The surface this binder covers on L-rhamnose mutarotase is mostly helical, bordered by a long loop and a little of a strand, with aromatic side chains set among polar and charged ones. The binder is a 79-residue helical miniprotein that initially meets it mainly through its second helix. Every structure here, and every gain, loss or tie, is a computational estimate rather than a measurement.

The target sequence: MARASFVLRISPSNYESYVDRHKNVDPELLAAFGEAGLKSYSIYYYEGLLFAYMEADNLDDVFASLSNHPASHRWGDFMSDILHKWEDGNDSKRIEEVFQFTS

The starting binder: NNMTISEILDLAMAAMYSLLRAFKRRLRRRGKKTKEDEDTEWEFYQAMFNLGRLAYRSKDPDKFREEALEIIRRRRRRV

Modelled complex:
């Protein structure tokens, strides 16, 4: 099982809006996650930072599938008013795994 | 010449995928992948996602074509 984590930013004042938008995620996007092979996807918030975590058997296939999927593009546009861009123009930065334990 | 936004997007995605494939072939010949290499692959996928997002909301094919070419040029310099 491969793992990836990345970090995004919002203004803390947009936290409730962020949560509300995730109460009814586009069913087509959820189906795209399954078709891409995404096994798990969690997002955690702390003081303007969003920590995303993904698991899949092949993350390269997940990224390739989702980067080309119209539902991902629509969701990205929908969220673009509250997600802050990093200096490189992207919404997210991939971050390092420093420890992992599996029982 | 009078390409639609969808046609421009298809060509831009093909160009980006071709660059990514060339980069991945070079990595396989070099052996182990570094953190910088993983960041570069991530940036290719993010660029493809950004192209699709721009195309979704675009209403001006000429403006979108110029934006897409800039994104591709930035990635080509990394290969």
């Amino acid at each position: 099982m491969a793992r990836a984590s990345f970090v995004l930013r919002i203004s803390p004042s947009n936290y409730e809006s962020y949560v509300d938008r995730h109460k009814n995620v586009d069913p087509e996007l959820l189906a795209a996650f399954g078709e891409a092979g995404l096994k798990s996807y969690s997002i955690y918030y702390y003081e303007g930072l969003l920590f995303a975590y993904m698991e899949a058997d092949n993350l390269d296939d997940v990224f390739a599938s989702l980067s080309n999927h119209p539902a991902s593009h629509r969701w990205g546009d929908f969220m673009s008013d509250i997600l802050h861009k990093w200096e490189d123009g992207n919404d997210s930065k991939r971050i390092e795994e420093v420890f992992q334990f599996t029982s | 010449n009078n390409m639609t936004i969808s046609e421009i997007l298809d060509l831009a995605m093909a160009a980006m995928y071709s660059l990514l494939r060339a980069f991945k072939r070079r990595l396989r010949r070099r052996g182990k992948k570094t953190k910088e290499d993983e960041d570069t692959e991530w940036e290719f996928y993010q660029a493809m996602f950004n192209l699709g997002r721009l195309a979704y909301r675009s209403k001006d094919p000429d403006k979108f074509r110029e934006e897409a070419l800039e994104i591709i040029r930035r990635r080509r310099r990394r290969v």

Each variant makes swaps in the incumbent, the best binder so far, and is compared with it. The starting design holds that place until a variant beats it.

What happens with N50G and G52Y? The predicted effect is strongly negative. In the incumbent, binder N50 hydrogen-bonds to target N90, and binder G52 grazes target H73. The variant has no reliable placement on the target. Glycine cannot make that side-chain bond and tyrosine may crowd the interface, so either swap could be responsible.

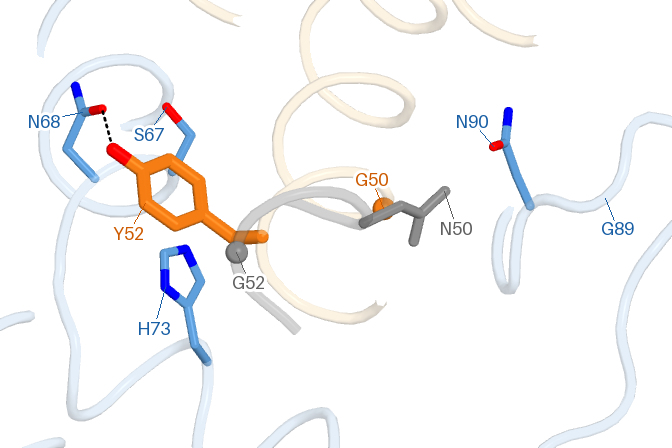
N50G and G52Y near target S67, N68, H73 and N90, with old side chains gray, new ones orange and target residues blue. Only one of the repeated predictions is pictured each time, with dashes for its possible hydrogen bonds; some don't hold up in repeat predictions, and the text doesn't count them.

How do K24N and R53A fare? They are expected to hurt badly, leaving the binding position uncertain. Both remove salt bridges: binder K24 pairs with target D60, while binder R53 pairs with target D91 and lies against target G76 and D77. These acidic patches may need positive partners.

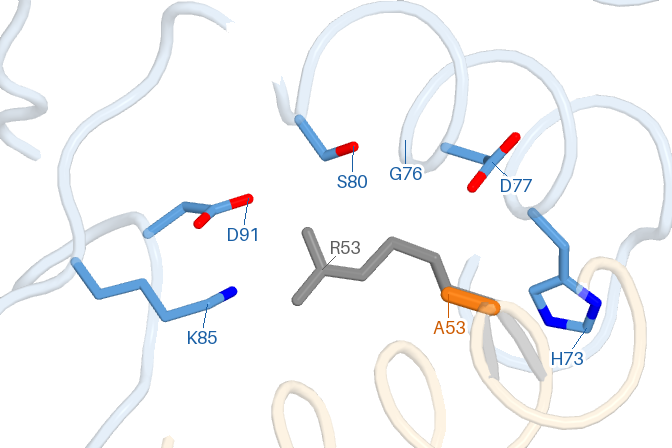
R53A overlaid on the incumbent's pose, near target G76, D77, K85 and D91.

What about K24H with R57K? The predicted effect is negative. Lysine at 57 preserves the packing and salt bridge with target D77, but histidine at 24 only brushes target D60, and binder Y45 stops packing against that aspartate. Histidine is shorter than lysine and usually neutral, making the lost bridge the likelier cause.

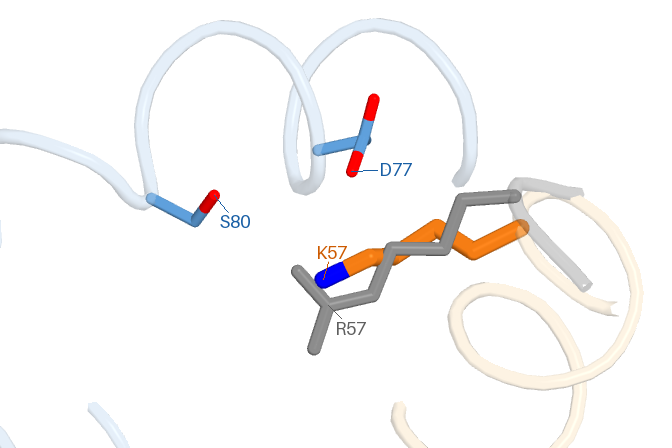
R57K beside target D77 and S80.

Where do Y45N and F49H leave the design? They are expected to hurt severely, and no dependable complex emerges. Binder Y45 ordinarily rests on target D60, F63 and A64, hydrogen-bonding to the aspartate, while binder F49 covers target S67, S72, H73 and G76. Smaller, more polar side chains probably cannot replace this packing at the middle of the second helix.

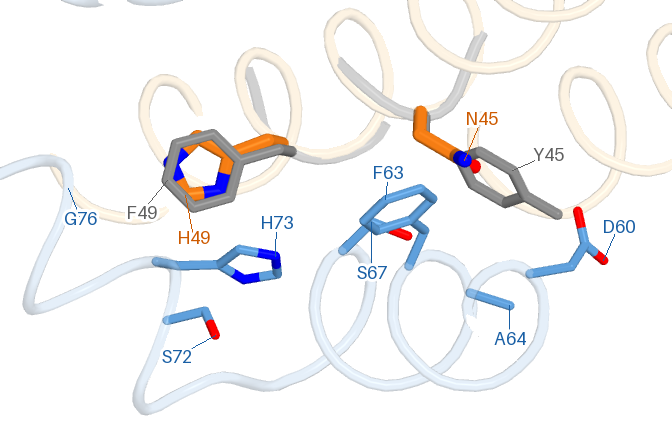
Y45N and F49H overlaid on the incumbent's pose, near target D60, F63, S67 and H73.

And Y45R with F49I? Again the predicted effect is strongly negative, with no trustworthy pose. Arginine could in principle pair with target D60, and isoleucine is hydrophobic, but neither supplies an aromatic ring. Shape seems to matter at one or both positions.

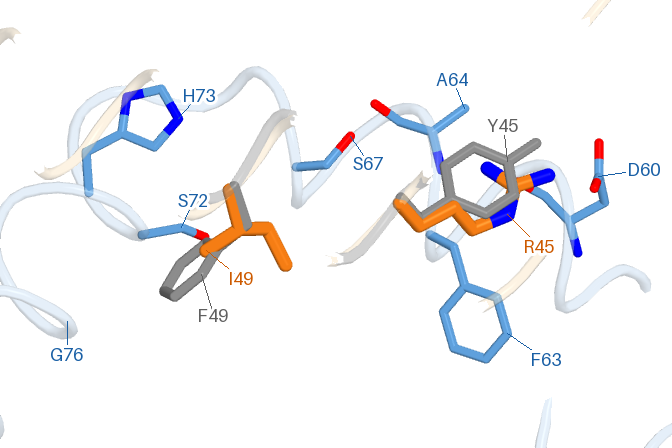
Y45R and F49I overlaid on the incumbent's pose, near target D60, F63, S67 and H73.

What do F49Y and G52A do? They are expected to hurt greatly, although they add only a hydroxyl and a methyl group. Both original residues lie by target H73, where there may be little spare room. The variant's placement is too uncertain to confirm a clash.

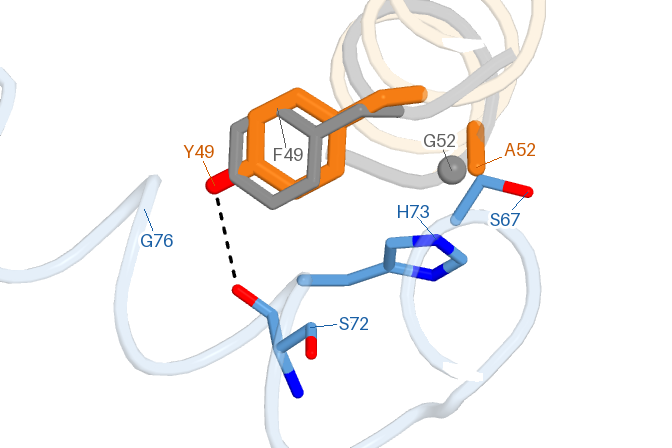
F49Y and G52A beside target S67, S72, H73 and G76.

How does the trio K35Y, Q46F and N50D compare? Its predicted effect is sharply negative, and the binder sits differently. Position 35 trades a salt bridge with target E96 for packing against target S13. Positions 46 and 50 both leave target N90: the phenylalanine meets target R9, I10 and H84, and the aspartate pairs with target R9 while approaching the like-charged target E87. These new contacts apparently do not compensate for the old ones.

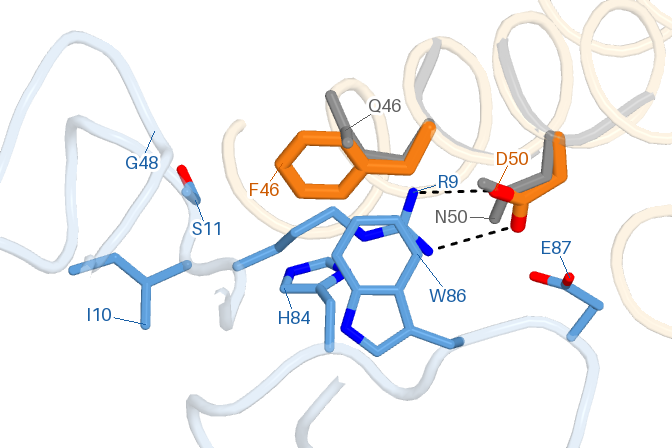
Q46F and N50D near target R9, I10, H84 and E87, with the incumbent overlaid on the variant's pose.

What comes of M3E and E41N? The pair is expected to hurt considerably, and yields no convincing pose. Binder M3, in a loop, has no steady target contact, and replacing binder E41 removes a negative charge near target D60. The contacts do not explain this result.

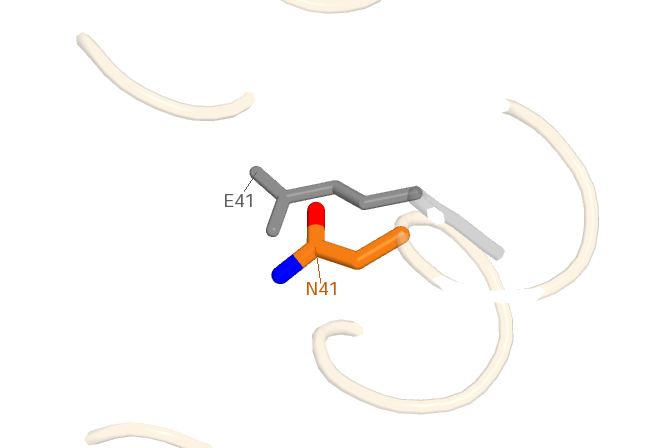
E41N overlaid on the incumbent's pose, with no target residue close enough to draw.

Does Y56N alone make a difference? The predicted effect is about neutral, so the incumbent stays. Like tyrosine, asparagine lies against target R74 and D77, and it adds a hydrogen bond to the latter. Binder E43 also gains one to target N90. A ring appears dispensable at position 56.

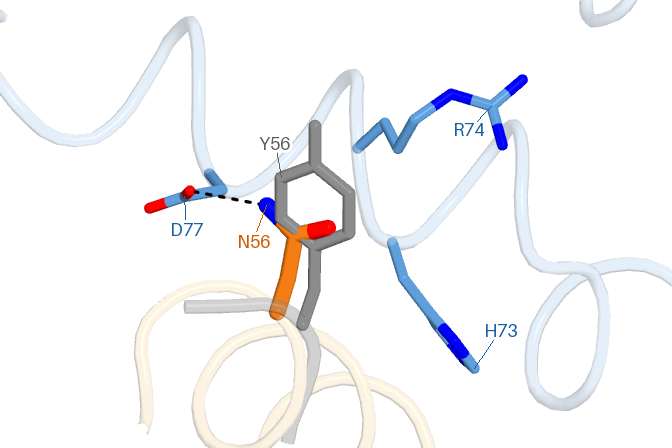
Y56N beside target H73, R74 and D77.

What follows from M13H, Q46Y and G52Y? A large negative effect is predicted, with no settled binding position. Binder M13, on the first helix, normally touches target N68, and binder Q46 touches target N90. Rigid rings may fit poorly there, or tyrosine at 52, shared with the first variant, may be the obstacle.

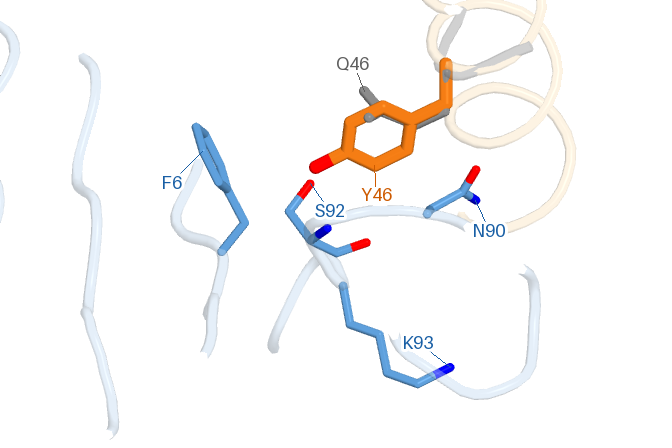
Q46Y overlaid on the incumbent's pose, near target F6, N90, S92 and K93.

How does F49L do on its own? It is expected to hurt. Leucine keeps the contact with target S67 but loses target S72, H73 and G76. Because this swap stands alone, it is the clearest sign that position 49 needs the reach and flat face of phenylalanine as well as its hydrophobicity.

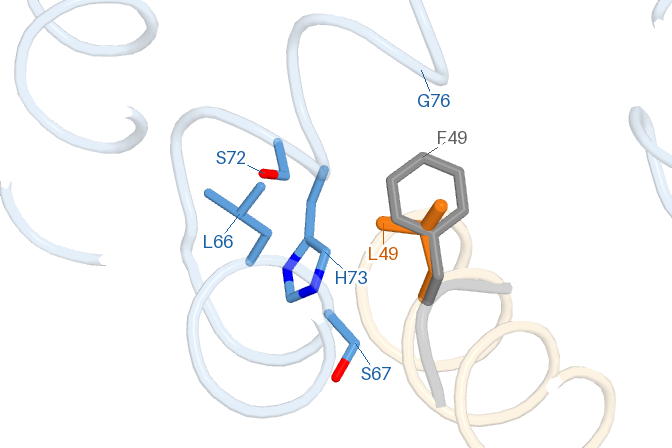
F49L among target L66, S67, S72, H73 and G76.

What about Y17Q, W42F and M48I together? The predicted effect is positive, and this variant becomes the incumbent. Methionine at 48 only skims target S67 and H73, whereas isoleucine settles against target S67 and N68. Phenylalanine at 42 retains tryptophan's contacts with target F6, F63 and R94, and position 17 has no steady contact either way. Elsewhere, binder Y45 gains target S67, while binder R53 loses its bridge to target D91. Closer packing around that serine may explain the gain, though no single swap can be credited.

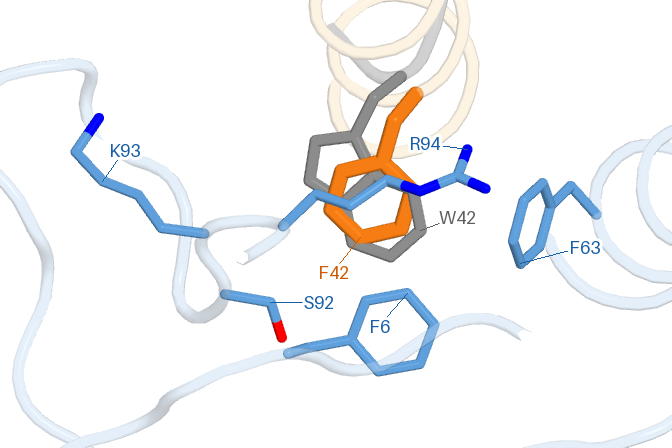
W42F among target F6, F63, S92, K93 and R94.

Does L11E change anything? It is expected to help, and it joins the incumbent. Neither leucine nor glutamate at this first-helix position makes steady contact with the target, although binder Q46 now packs against target S92. The benefit may be indirect, and the contacts leave its cause unclear.

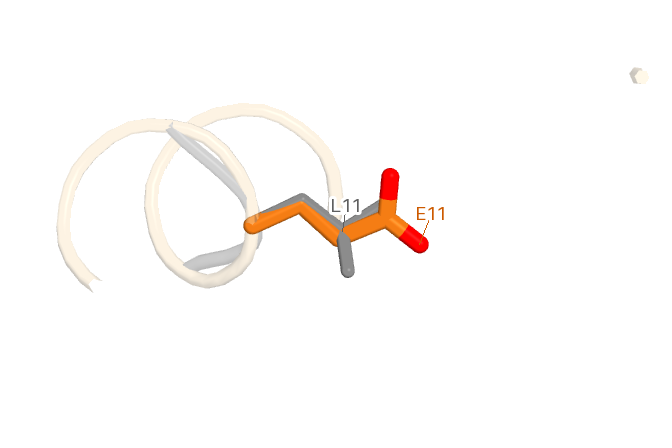
L11E, with no target residue close enough to draw.

How do Y56R and E70R perform? Their predicted effect is negative. Arginine at 56 forms a salt bridge with target D77 and touches target H73, but puts a positive charge beside target R74, where tyrosine is neutral. Position 70, on the third helix, has no steady partner. Despite some gains elsewhere, binder F49 loses target G76 and binder Q46 loses target S92. Repulsion and lost packing may outweigh the new bridge.

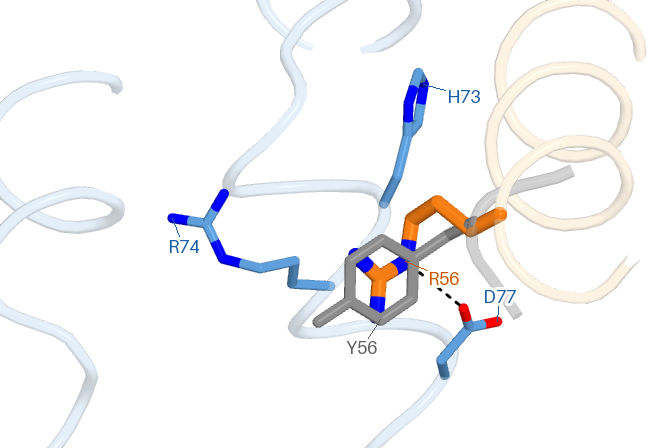
Y56R beside target H73, R74 and D77.

What is the result of F49Y, G52Q and R57K? The combination is expected to hurt a great deal. Lysine at 57 still pairs with target D77, but positions 49 and 52 make no steady contact. Binder Y45 and I48 also lose target S67, and binder Y56 loses target R74. As before, extra bulk at 49 or 52 is a plausible cause.

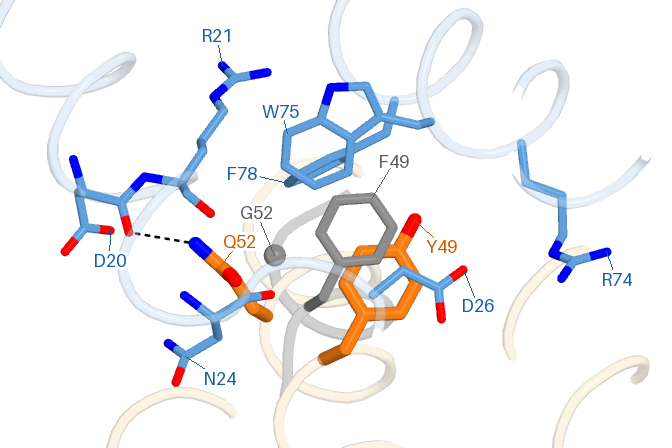
F49Y and G52Q with target D20, R21, R74, W75 and F78, the incumbent overlaid on the variant's pose.

Where do D39S and E41I lead? The predicted effect is positive, and both swaps enter the incumbent. Isoleucine at 41 only grazes target D60, but removes the like charge that glutamate holds near it. Position 39 stays in faint contact with target R94, which gains a salt bridge from binder E38. Better charge matching may be the reason, although the earlier variant containing E41N shows that removing this acid guarantees nothing.

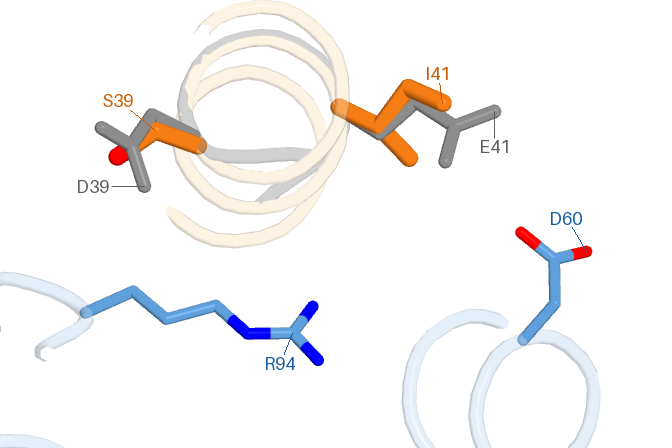
D39S and E41I near target D60 and R94.

What do E11A, Q17R and R75L bring? They are expected to hurt. Arginine at 17 turns a glancing contact with target N68 into a hydrogen bond, while leucine at 75 gives up a light touch on target D88 and N90. Position 11 still has no steady contact, but losing the glutamate favored earlier may contribute.

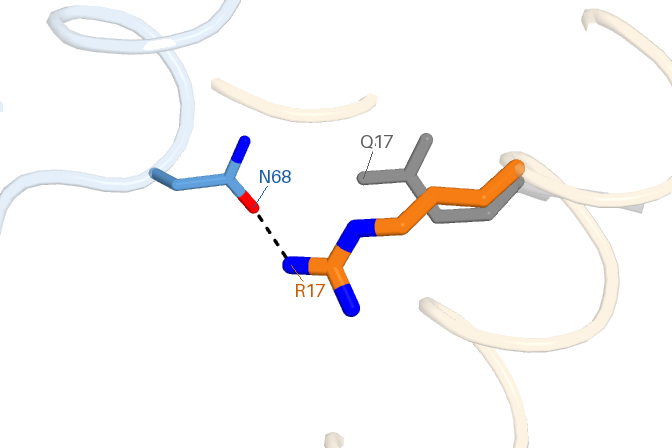
Q17R beside target N68.

The best design overall carries L11E, Y17Q, D39S, E41I, W42F and M48I. It is predicted to be far better than the start, with a confidently modelled interface.

Its sequence: NNMTISEILDEAMAAMQSLLRAFKRRLRRRGKKTKEDESTIFEFYQAIFNLGRLAYRSKDPDKFREEALEIIRRRRRRV

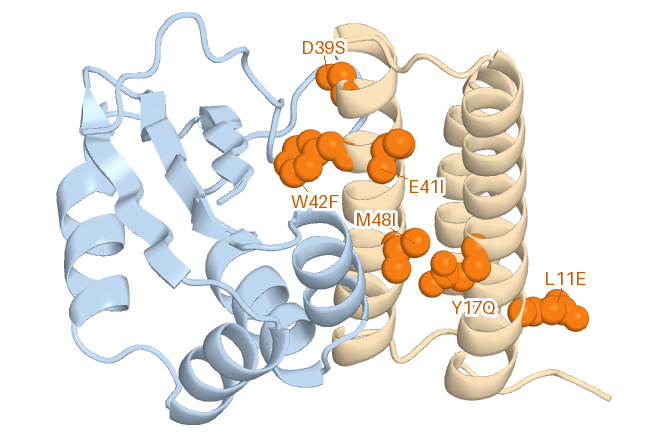
The final complex, with the target pale blue, the binder pale orange and side chains that differ from the start as orange spheres.

For this target, the predictions favor a helix with a hydrophobic, largely aromatic center. Binder F42 meets target F6 and F63, binder Y45 spans target D60 to S67, binder I48 touches target S67, and binder F49 reaches across to target H73 and G76. Phenylalanine at 49 has the most direct support, since the others change only in combination.

Around that center, they favor complementary charges and polar partners: binder K24, K35 and R57 opposite target D60, E96 and D77, binder E38 opposite target R94, and binder Q46 and N50 against target N90. Binder R53 adds packing at target G76 and D77. Position 56 accepts tyrosine or asparagine, serine at 39 and isoleucine at 41 are favored as a pair, and glutamate beats leucine at 11 without a steady target contact.

The predictions argue against replacing binder F49. More tentatively, because these swaps never appear alone, they also disfavor enlarging binder G52, giving up the ring at 45 or the charge at 24, and placing a positive side chain at 56 next to target R74.